# A nanobody against holo-[acyl-carrier-protein] synthase

Our starting design is a 124-residue nanobody, modelled with all three CDR loops against holo-[acyl-carrier-protein] synthase from Deferribacterales.

Target sequence: MLGCDIIETERLKDALERHGDAFVHRILSKCEIDIFRKRNDSITFLAGRFAAKESISKSLGTGIGKISFNEIEILNDNAGAPVVYLCGKLREDIQLSISHSKTCAMAVSIIVR

Starting nanobody: QVQLQQSGGGLVQAGGSLRLSCAASGRTEDIDSMGWFRQAPGKEREFVGGIIFFFDTTTYADSVRGRFTISRDDAKATVYLQMNSLKPEDTAVYYCATRLRFRSLFSVDAVDIWGQGTQVTVSS

The two are predicted to dock like this:
Amino acid sequence: MLGCDIIETERLKDALERHGDAFVHRILSKCEIDIFRKRNDSITFLAGRFAAKESISKSLGTGIGKISFNEIEILNDNAGAPVVYLCGKLREDIQLSISHSKTCAMAVSIIVR
Amino acid sequence: QVQLQQSGGGLVQAGGSLRLSCAASGRTEDIDSMGWFRQAPGKEREFVGGIIFFFDTTTYADSVRGRFTISRDDAKATVYLQMNSLKPEDTAVYYCATRLRFRSLFSVDAVDIWGQGTQVTVSS
Repeated sequence: MLGCDIIETERLKDALERHGDAFVHRILSKCEIDIFRKRNDSITFLAGRFAAKESISKSLGTGIGKISFNEIEILNDNAGAPVVYLCGKLREDIQLSISHSKTCAMAVSIIVR
Repeated sequence: QVQLQQSGGGLVQAGGSLRLSCAASGRTEDIDSMGWFRQAPGKEREFVGGIIFFFDTTTYADSVRGRFTISRDDAKATVYLQMNSLKPEDTAVYYCATRLRFRSLFSVDAVDIWGQGTQVTVSS
């Protein structure tokens, strides 16, 4: 029902340095990769998405099944609020908030009935 | 396709040590993580420990923390489980497991490919 995650951006930097684009493609959907590139490969964007997908996985528990991180797609509506898709299907029941510090990204998600 | 080959195992007295090995072959670049599960007679398969390749971090079940160590060869998709200070309750069939997609949970449901299993028997 409720999920939360925090990730140090340095961990993602290290993974990106060692593995390059293979890492990005495992975490981000195709649409999210486009956004990532437009933001000059922003590590803060990547960290926010990573934390968000961990949070969503925790909030759904076993209901997430075998859905991979790159099949969890987080886009924004016209007002800038996060919108969650799982395997291409809109999940309006998943509410998500993402926050950043200088060194971390944090996300919280809840399943609203 | 990815294939897992396990080796090691056997009979050992309590307090002893064993080392299990799991070698992946085929499209090993597709592997996100590898780990170990075990199943004692009459019990459900349970997580023992695992390693996430992209972060090079290990995680252990509470029951084995401090006694079991996972390591890998960075050049290969081969992982090892060093089991020290073995107890009779560690007796089980040990399964190597791998995930081909990045997922948050180390659970049975998240595993894509299982190894064949290796019996470990710890006598008192």

Every structure and every effect on binding here is computed rather than measured. Numbering runs sequentially along each chain, with no antibody scheme.

From CDR1, Asp30 and Asp32 meet the target's Arg26. From CDR2, Phe54 and Phe55 lie against a helical surface that includes the target's Leu12, His19 and Phe23. In CDR3, Phe102 rests on the target's Ile27, Phe50 and Phe69, while Arg103 reaches its Lys66 and Ser104 its Glu54. We compare each candidate with the working design, the best so far.

## CDR3 and the target loop around Lys66

Does the pair D56L and R101G improve binding, or is it a liability? It is predicted to improve binding. CDR2 position 56 only grazes the target's Arg18, before and after. In CDR3, Arg101 leaned on the target's Ser68, whereas glycine just brushes Ser68 and Arg26. The binder's Arg99 now hydrogen-bonds to Ser68 and the Lys66 backbone, while its Arg103 lets go of Lys66. Glycine may help the loop resettle, though we cannot separate the two changes. We keep both.

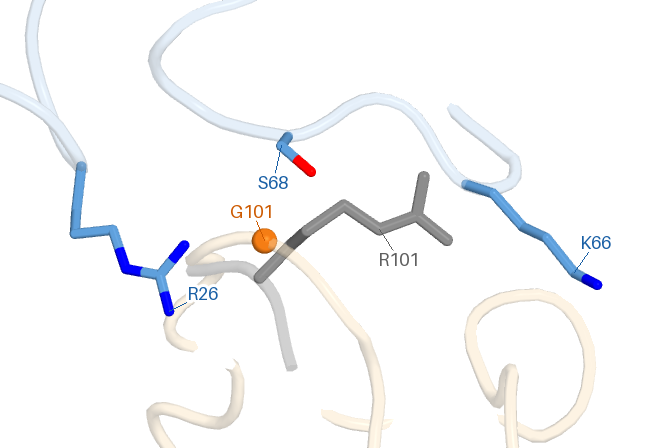
R101G, with the old side chain in gray, the new residue in orange and the target's Arg26, Lys66 and Ser68 in blue. Only one of the repeated predictions is pictured each time, with dashes for its possible hydrogen bonds; the text goes by what most predictions agree on, which may be fewer bonds.

Is R99L, in CDR3, a neutral change for binding? No, it is computed to be beneficial. Leucine gives up those new hydrogen bonds and makes no lasting target contact. But the binder's Arg103 regains the target's Lys66 backbone and lies along Lys66 and Ile67. Perhaps the two arginines were competing for one site. R99L joins the working design.

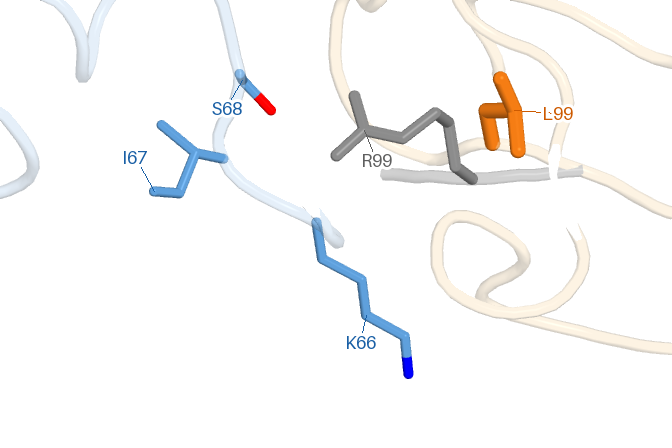
R99L near the target's Lys66, Ile67 and Ser68.

How does a candidate with D32S and S104Q compare with the working design? It probably underperforms by a wide margin, and no reliable pose emerges. In CDR1, Asp32 formed a salt bridge with the target's Arg26, which neutral serine cannot do. In CDR3, Ser104 hydrogen-bonded to the target's Glu54 beside Phe69, where glutamine may be too long. Either could be responsible, and we keep neither.

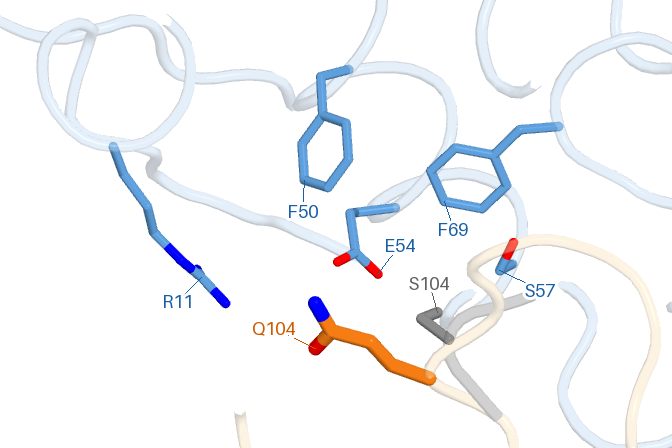
S104Q laid onto the earlier pose, near the target's Phe50, Glu54 and Phe69.

What does L105I, in CDR3, do to the interaction? It is predicted to loosen it greatly. Leu105 sat against the target's Gly61, while isoleucine scarcely reaches Lys58. Contacts appear elsewhere, including a salt bridge from the binder's Asp30 to Arg26, but its Arg103 loses Ile67 and Ser68, and its Val111 loses Lys66. Branching closer to the backbone may disturb the loop. Leucine stays.

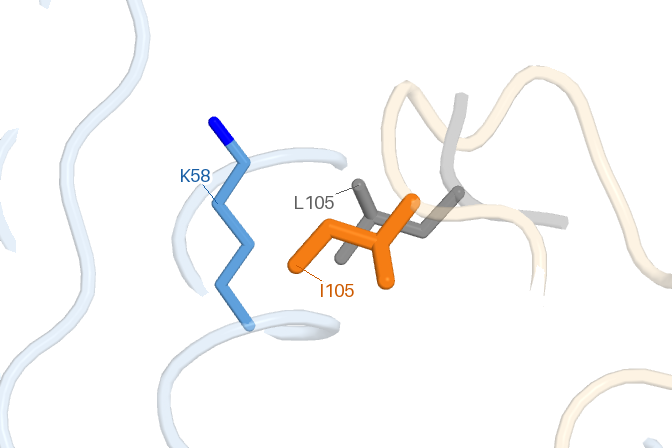
L105I near the target's Lys58, with the old binder laid onto the new pose.

Would R103W with D109L, both in CDR3, hurt how this binder sticks? Yes, the pair is predicted to hurt badly, leaving no dependable pose. Arg103 hydrogen-bonded to the target's Ser68 and Lys66 backbone, which rigid tryptophan would struggle to reproduce. Asp109 only skimmed the target's Thr62, Gly65 and Lys66. The arginine is the likelier cause, though this pair cannot prove it. We discard both.

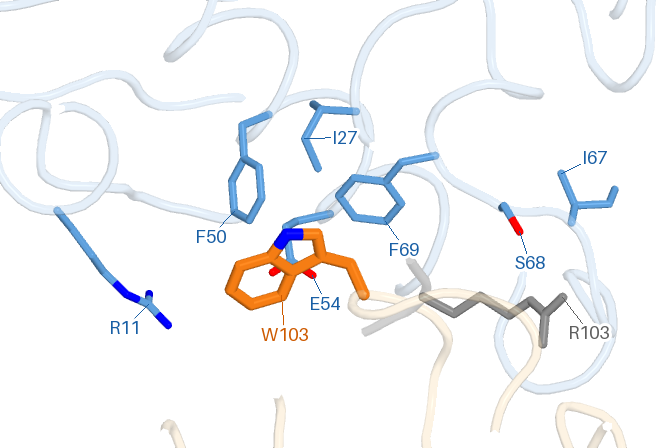
R103W laid onto the earlier pose, near the target's Phe50, Glu54, Ile67, Ser68 and Phe69.

## The aromatic contacts and their polar neighbours

Does F54L with F102M weaken binding? Yes, severely, in the prediction. In CDR2, Leu54 preserves the packing on the target's His19, Phe23 and Arg26, and the backbone hydrogen bond to Arg18. In CDR3, Met102 holds the target's Phe69 but loses Ile27 and Phe50. That suggests a flexible chain fills this hydrophobic site less well than a ring, although neither change is tested alone. Both phenylalanines stay.

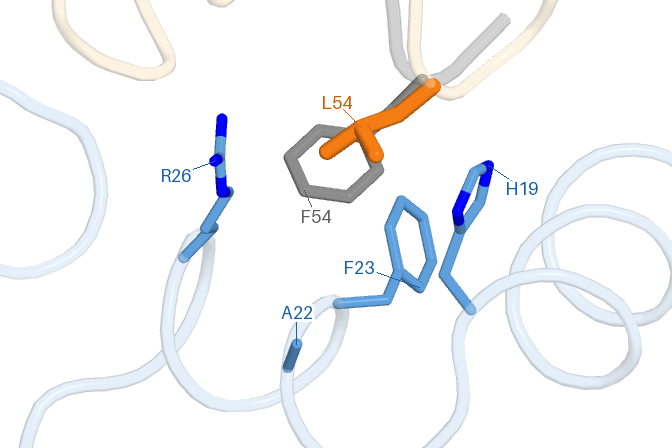
F54L against the target's His19, Ala22, Phe23 and Arg26.

Is F54K with A110S an improvement or a liability? It is a predicted liability, and the binder adopts a different pose. Lys54 has no stable contact, plausibly because a positive charge suits neither the target's Phe23 nor its nearby arginines. In CDR3, Ala110 had grazed the target's Gly65 and Lys66. Ser110 hydrogen-bonds to Glu54 instead, but the pair still falls short and is dropped.

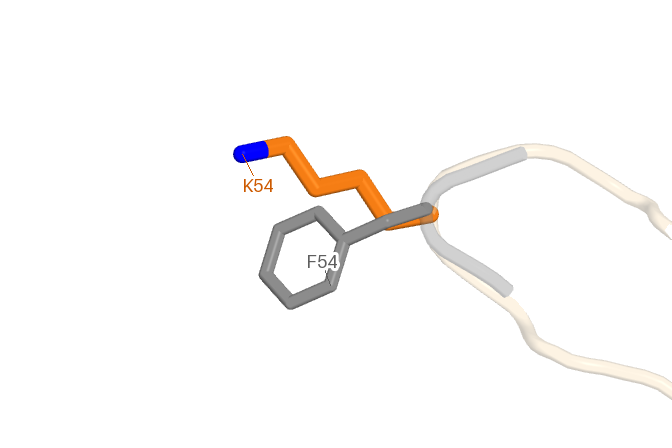
F54K with the old binder laid onto the new pose, and no target residue close enough to draw.

Is S104K neutral as far as binding goes? No, it is computed to be strongly detrimental, with no trustworthy pose. We might expect lysine to pair with the target's Glu54. Yet serine already hydrogen-bonds there while tucked against Phe69, and a long side chain probably lacks room. That would fit the earlier glutamine candidate too. Serine stays.

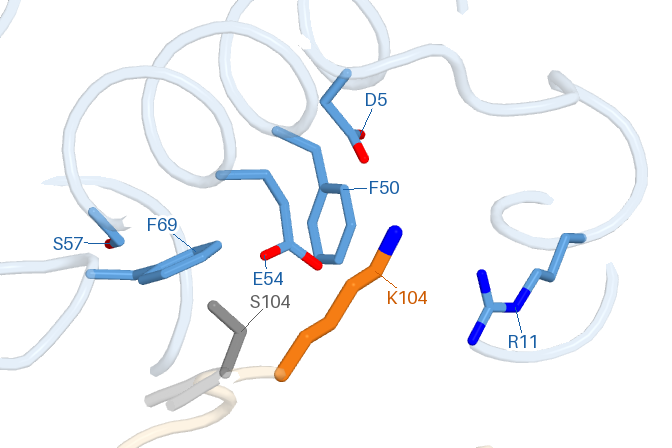
S104K laid onto the earlier pose, near the target's Arg11, Phe50, Glu54 and Phe69.

How does D30Q with D112Q measure up to the working design? It probably does far worse. In CDR1, Asp30 had a backbone hydrogen bond to the target's Arg26, which Gln30 merely brushes. CDR3 position 112 grazes the target's Lys66 either way, and the binder's Arg103 loses Ile67 and Ser68. Removing negative charge near basic residues may be the cost. We keep both aspartates.

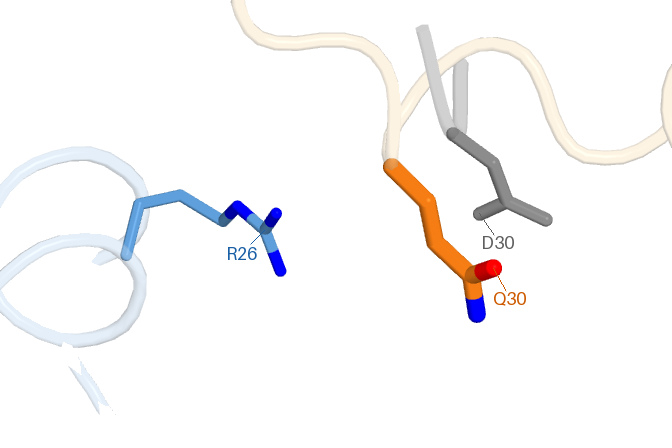
D30Q beside the target's Arg26.

What does L100P, in CDR3, do to the interaction? It is expected to loosen it drastically, and no convincing pose remains. Leu100 hardly touched the target's Arg26, so lost contact explains little. Proline restricts the backbone and removes its amide hydrogen, which could misshape the stretch carrying the binder's Phe102 and Arg103. We retain leucine.

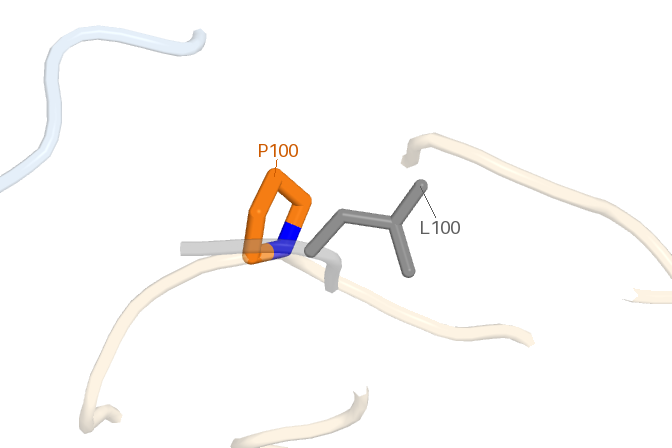
L100P laid onto the earlier pose, with no target residue close enough to draw.

Would F54N with F102M hurt the binder's hold? Yes, it is predicted to hurt. The pose changes, and neither new residue keeps a regular contact. Small, polar asparagine seems a poor substitute for a ring against the target's His19 and Phe23. The contacts do not explain why this pair costs less than F54L with F102M. It too is set aside.

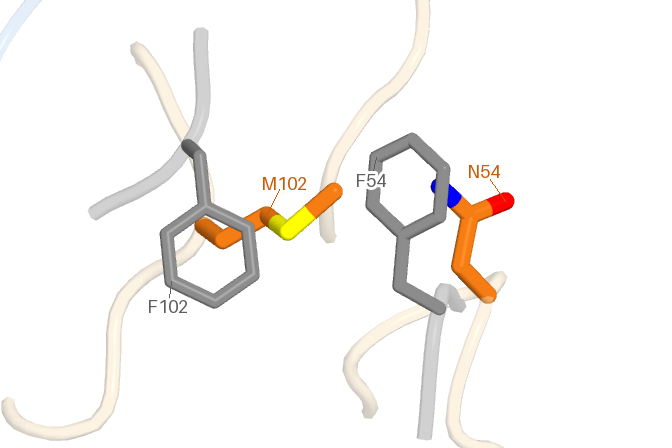
F54N and F102M with the old binder laid onto the new pose, and no target residue close enough to draw.

## The CDR3 edge near the target's Thr62

Does S107L with D109N weaken binding? No, it is predicted to strengthen it. Ser107 just reached the target's Thr62, while the larger leucine lightly touches Gly61, Thr62 and Ile64. Asn109 turns aspartate's glancing contact into a hydrogen bond with the Thr62 backbone. An amide can donate to a backbone carbonyl, as a carboxylate cannot, which may explain part of the gain. Both changes enter the working design.

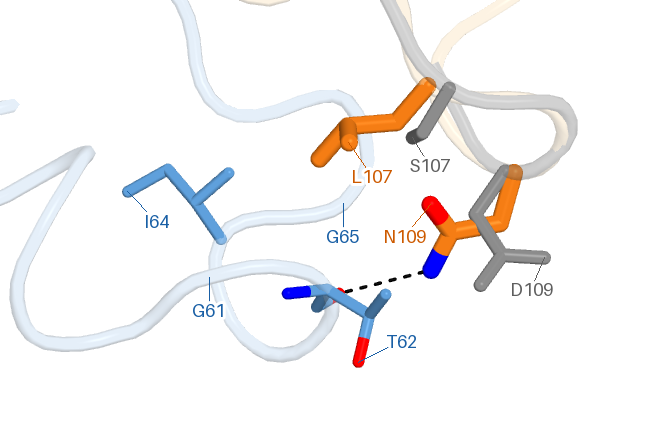
S107L and D109N beside the target's Gly61, Thr62, Ile64 and Gly65.

## Around the target's Arg26, Ser68 and Phe23

Does D32E improve binding, or is it a liability? It is a large predicted liability. Glutamate keeps both the salt bridge and the packing with the target's Arg26, so the contacts do not account for the drop. Its extra length may strain the fit. Aspartate stays.

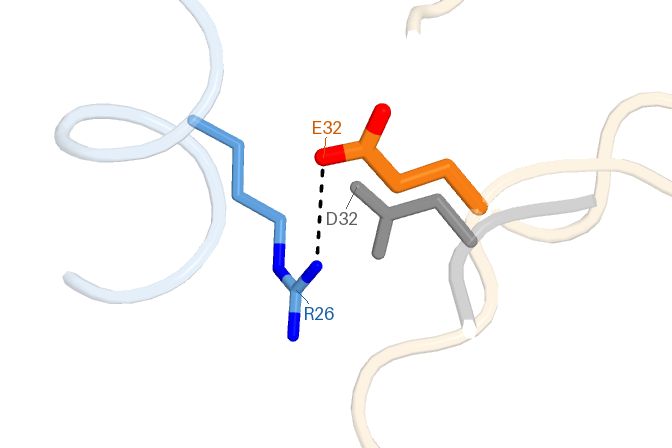
D32E beside the target's Arg26.

Is R103Q a neutral change? No, it is computed to be very detrimental, and no pose can be trusted. Glutamine can hydrogen-bond, but it is shorter and uncharged, and probably cannot bridge the target's Lys66 backbone and Ser68 as arginine does. This change comes alone, so it shows the prediction depends on Arg103, which we keep.

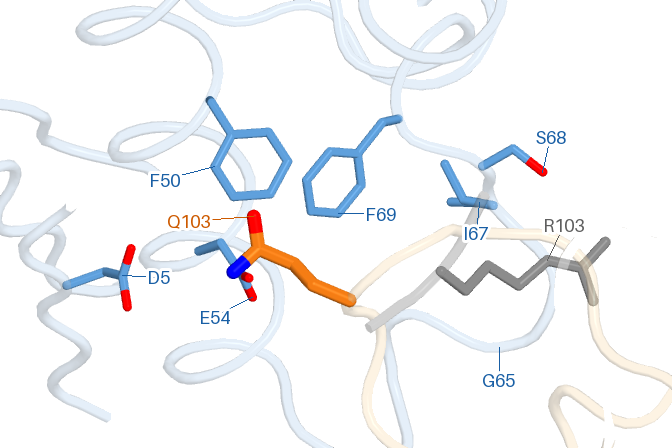
R103Q laid onto the earlier pose, near the target's Glu54, Gly65, Ile67 and Ser68.

How does D32E with F54V compare with the working design? It probably falls far behind, with no credible pose. Valine offers less surface than phenylalanine to the target's His19, Phe23 and Arg26. But D32E was already very costly alone, so we learn little about valine. Neither is kept.

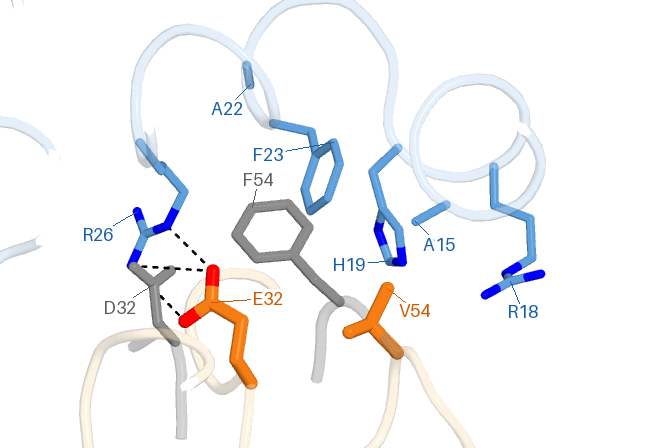
F54V and D32E near the target's Arg18, His19, Phe23 and Arg26.

What do F54H and F55K, both in CDR2, do to the interaction? They are predicted to loosen it greatly, leaving the pose uncertain. Histidine makes the ring at position 54 more polar. Phe55 covered the target's Arg11, Leu12, Ala15, Phe23 and Phe50, and lysine would bring charge into that mostly greasy patch, beside an arginine. Either could contribute, and we drop both.

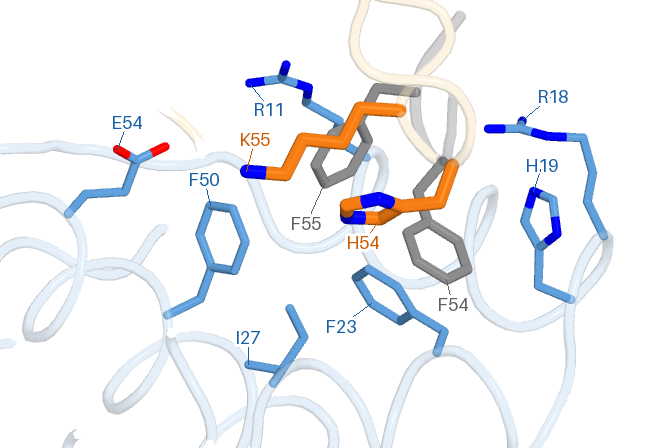
F54H and F55K laid onto the earlier pose, near the target's Arg11, His19, Phe23 and Phe50.

## What this target wants

The best design carries D56L, R99L, R101G, S107L and D109N. It is predicted to bind far better than the start, with a confidently modelled interface.

Final nanobody: QVQLQQSGGGLVQAGGSLRLSCAASGRTEDIDSMGWFRQAPGKEREFVGGIIFFFLTTTYADSVRGRFTISRDDAKATVYLQMNSLKPEDTAVYYCATLLGFRSLFLVNAVDIWGQGTQVTVSS

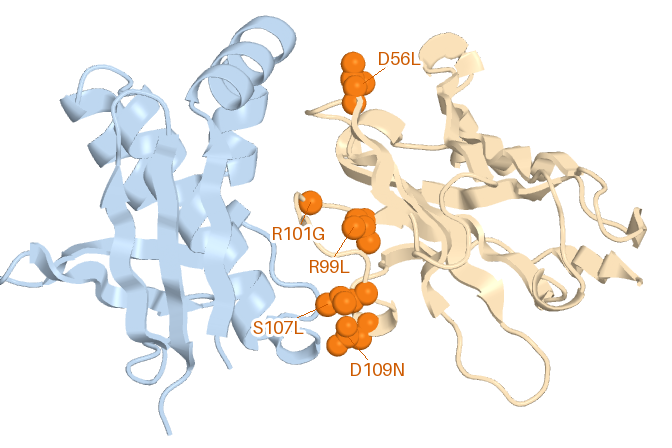
The final complex, with the target pale blue, the binder pale orange and the side chains that differ from the start as orange spheres.

The predictions favor phenylalanines at binder positions 54, 55 and 102, covering the target's surface around Phe23, Phe50 and Phe69, although these were only changed in pairs. Single changes support Asp32 against the target's Arg26, Arg103 along its Lys66 and Ser68, a small Ser104 at its Glu54, and Leu105, which ends up against its Ser57.

Around that core, they favor leucine over arginine at binder position 99, Leu56 together with Gly101, and Leu107 together with Asn109 near the target's Thr62. They argue against proline at 100, long side chains at 104, charge on the aromatic patch, and neutralizing Asp30 and Asp112 together. Even conservative swaps deserve caution: glutamate at 32 and isoleucine at 105 each carry a large predicted cost.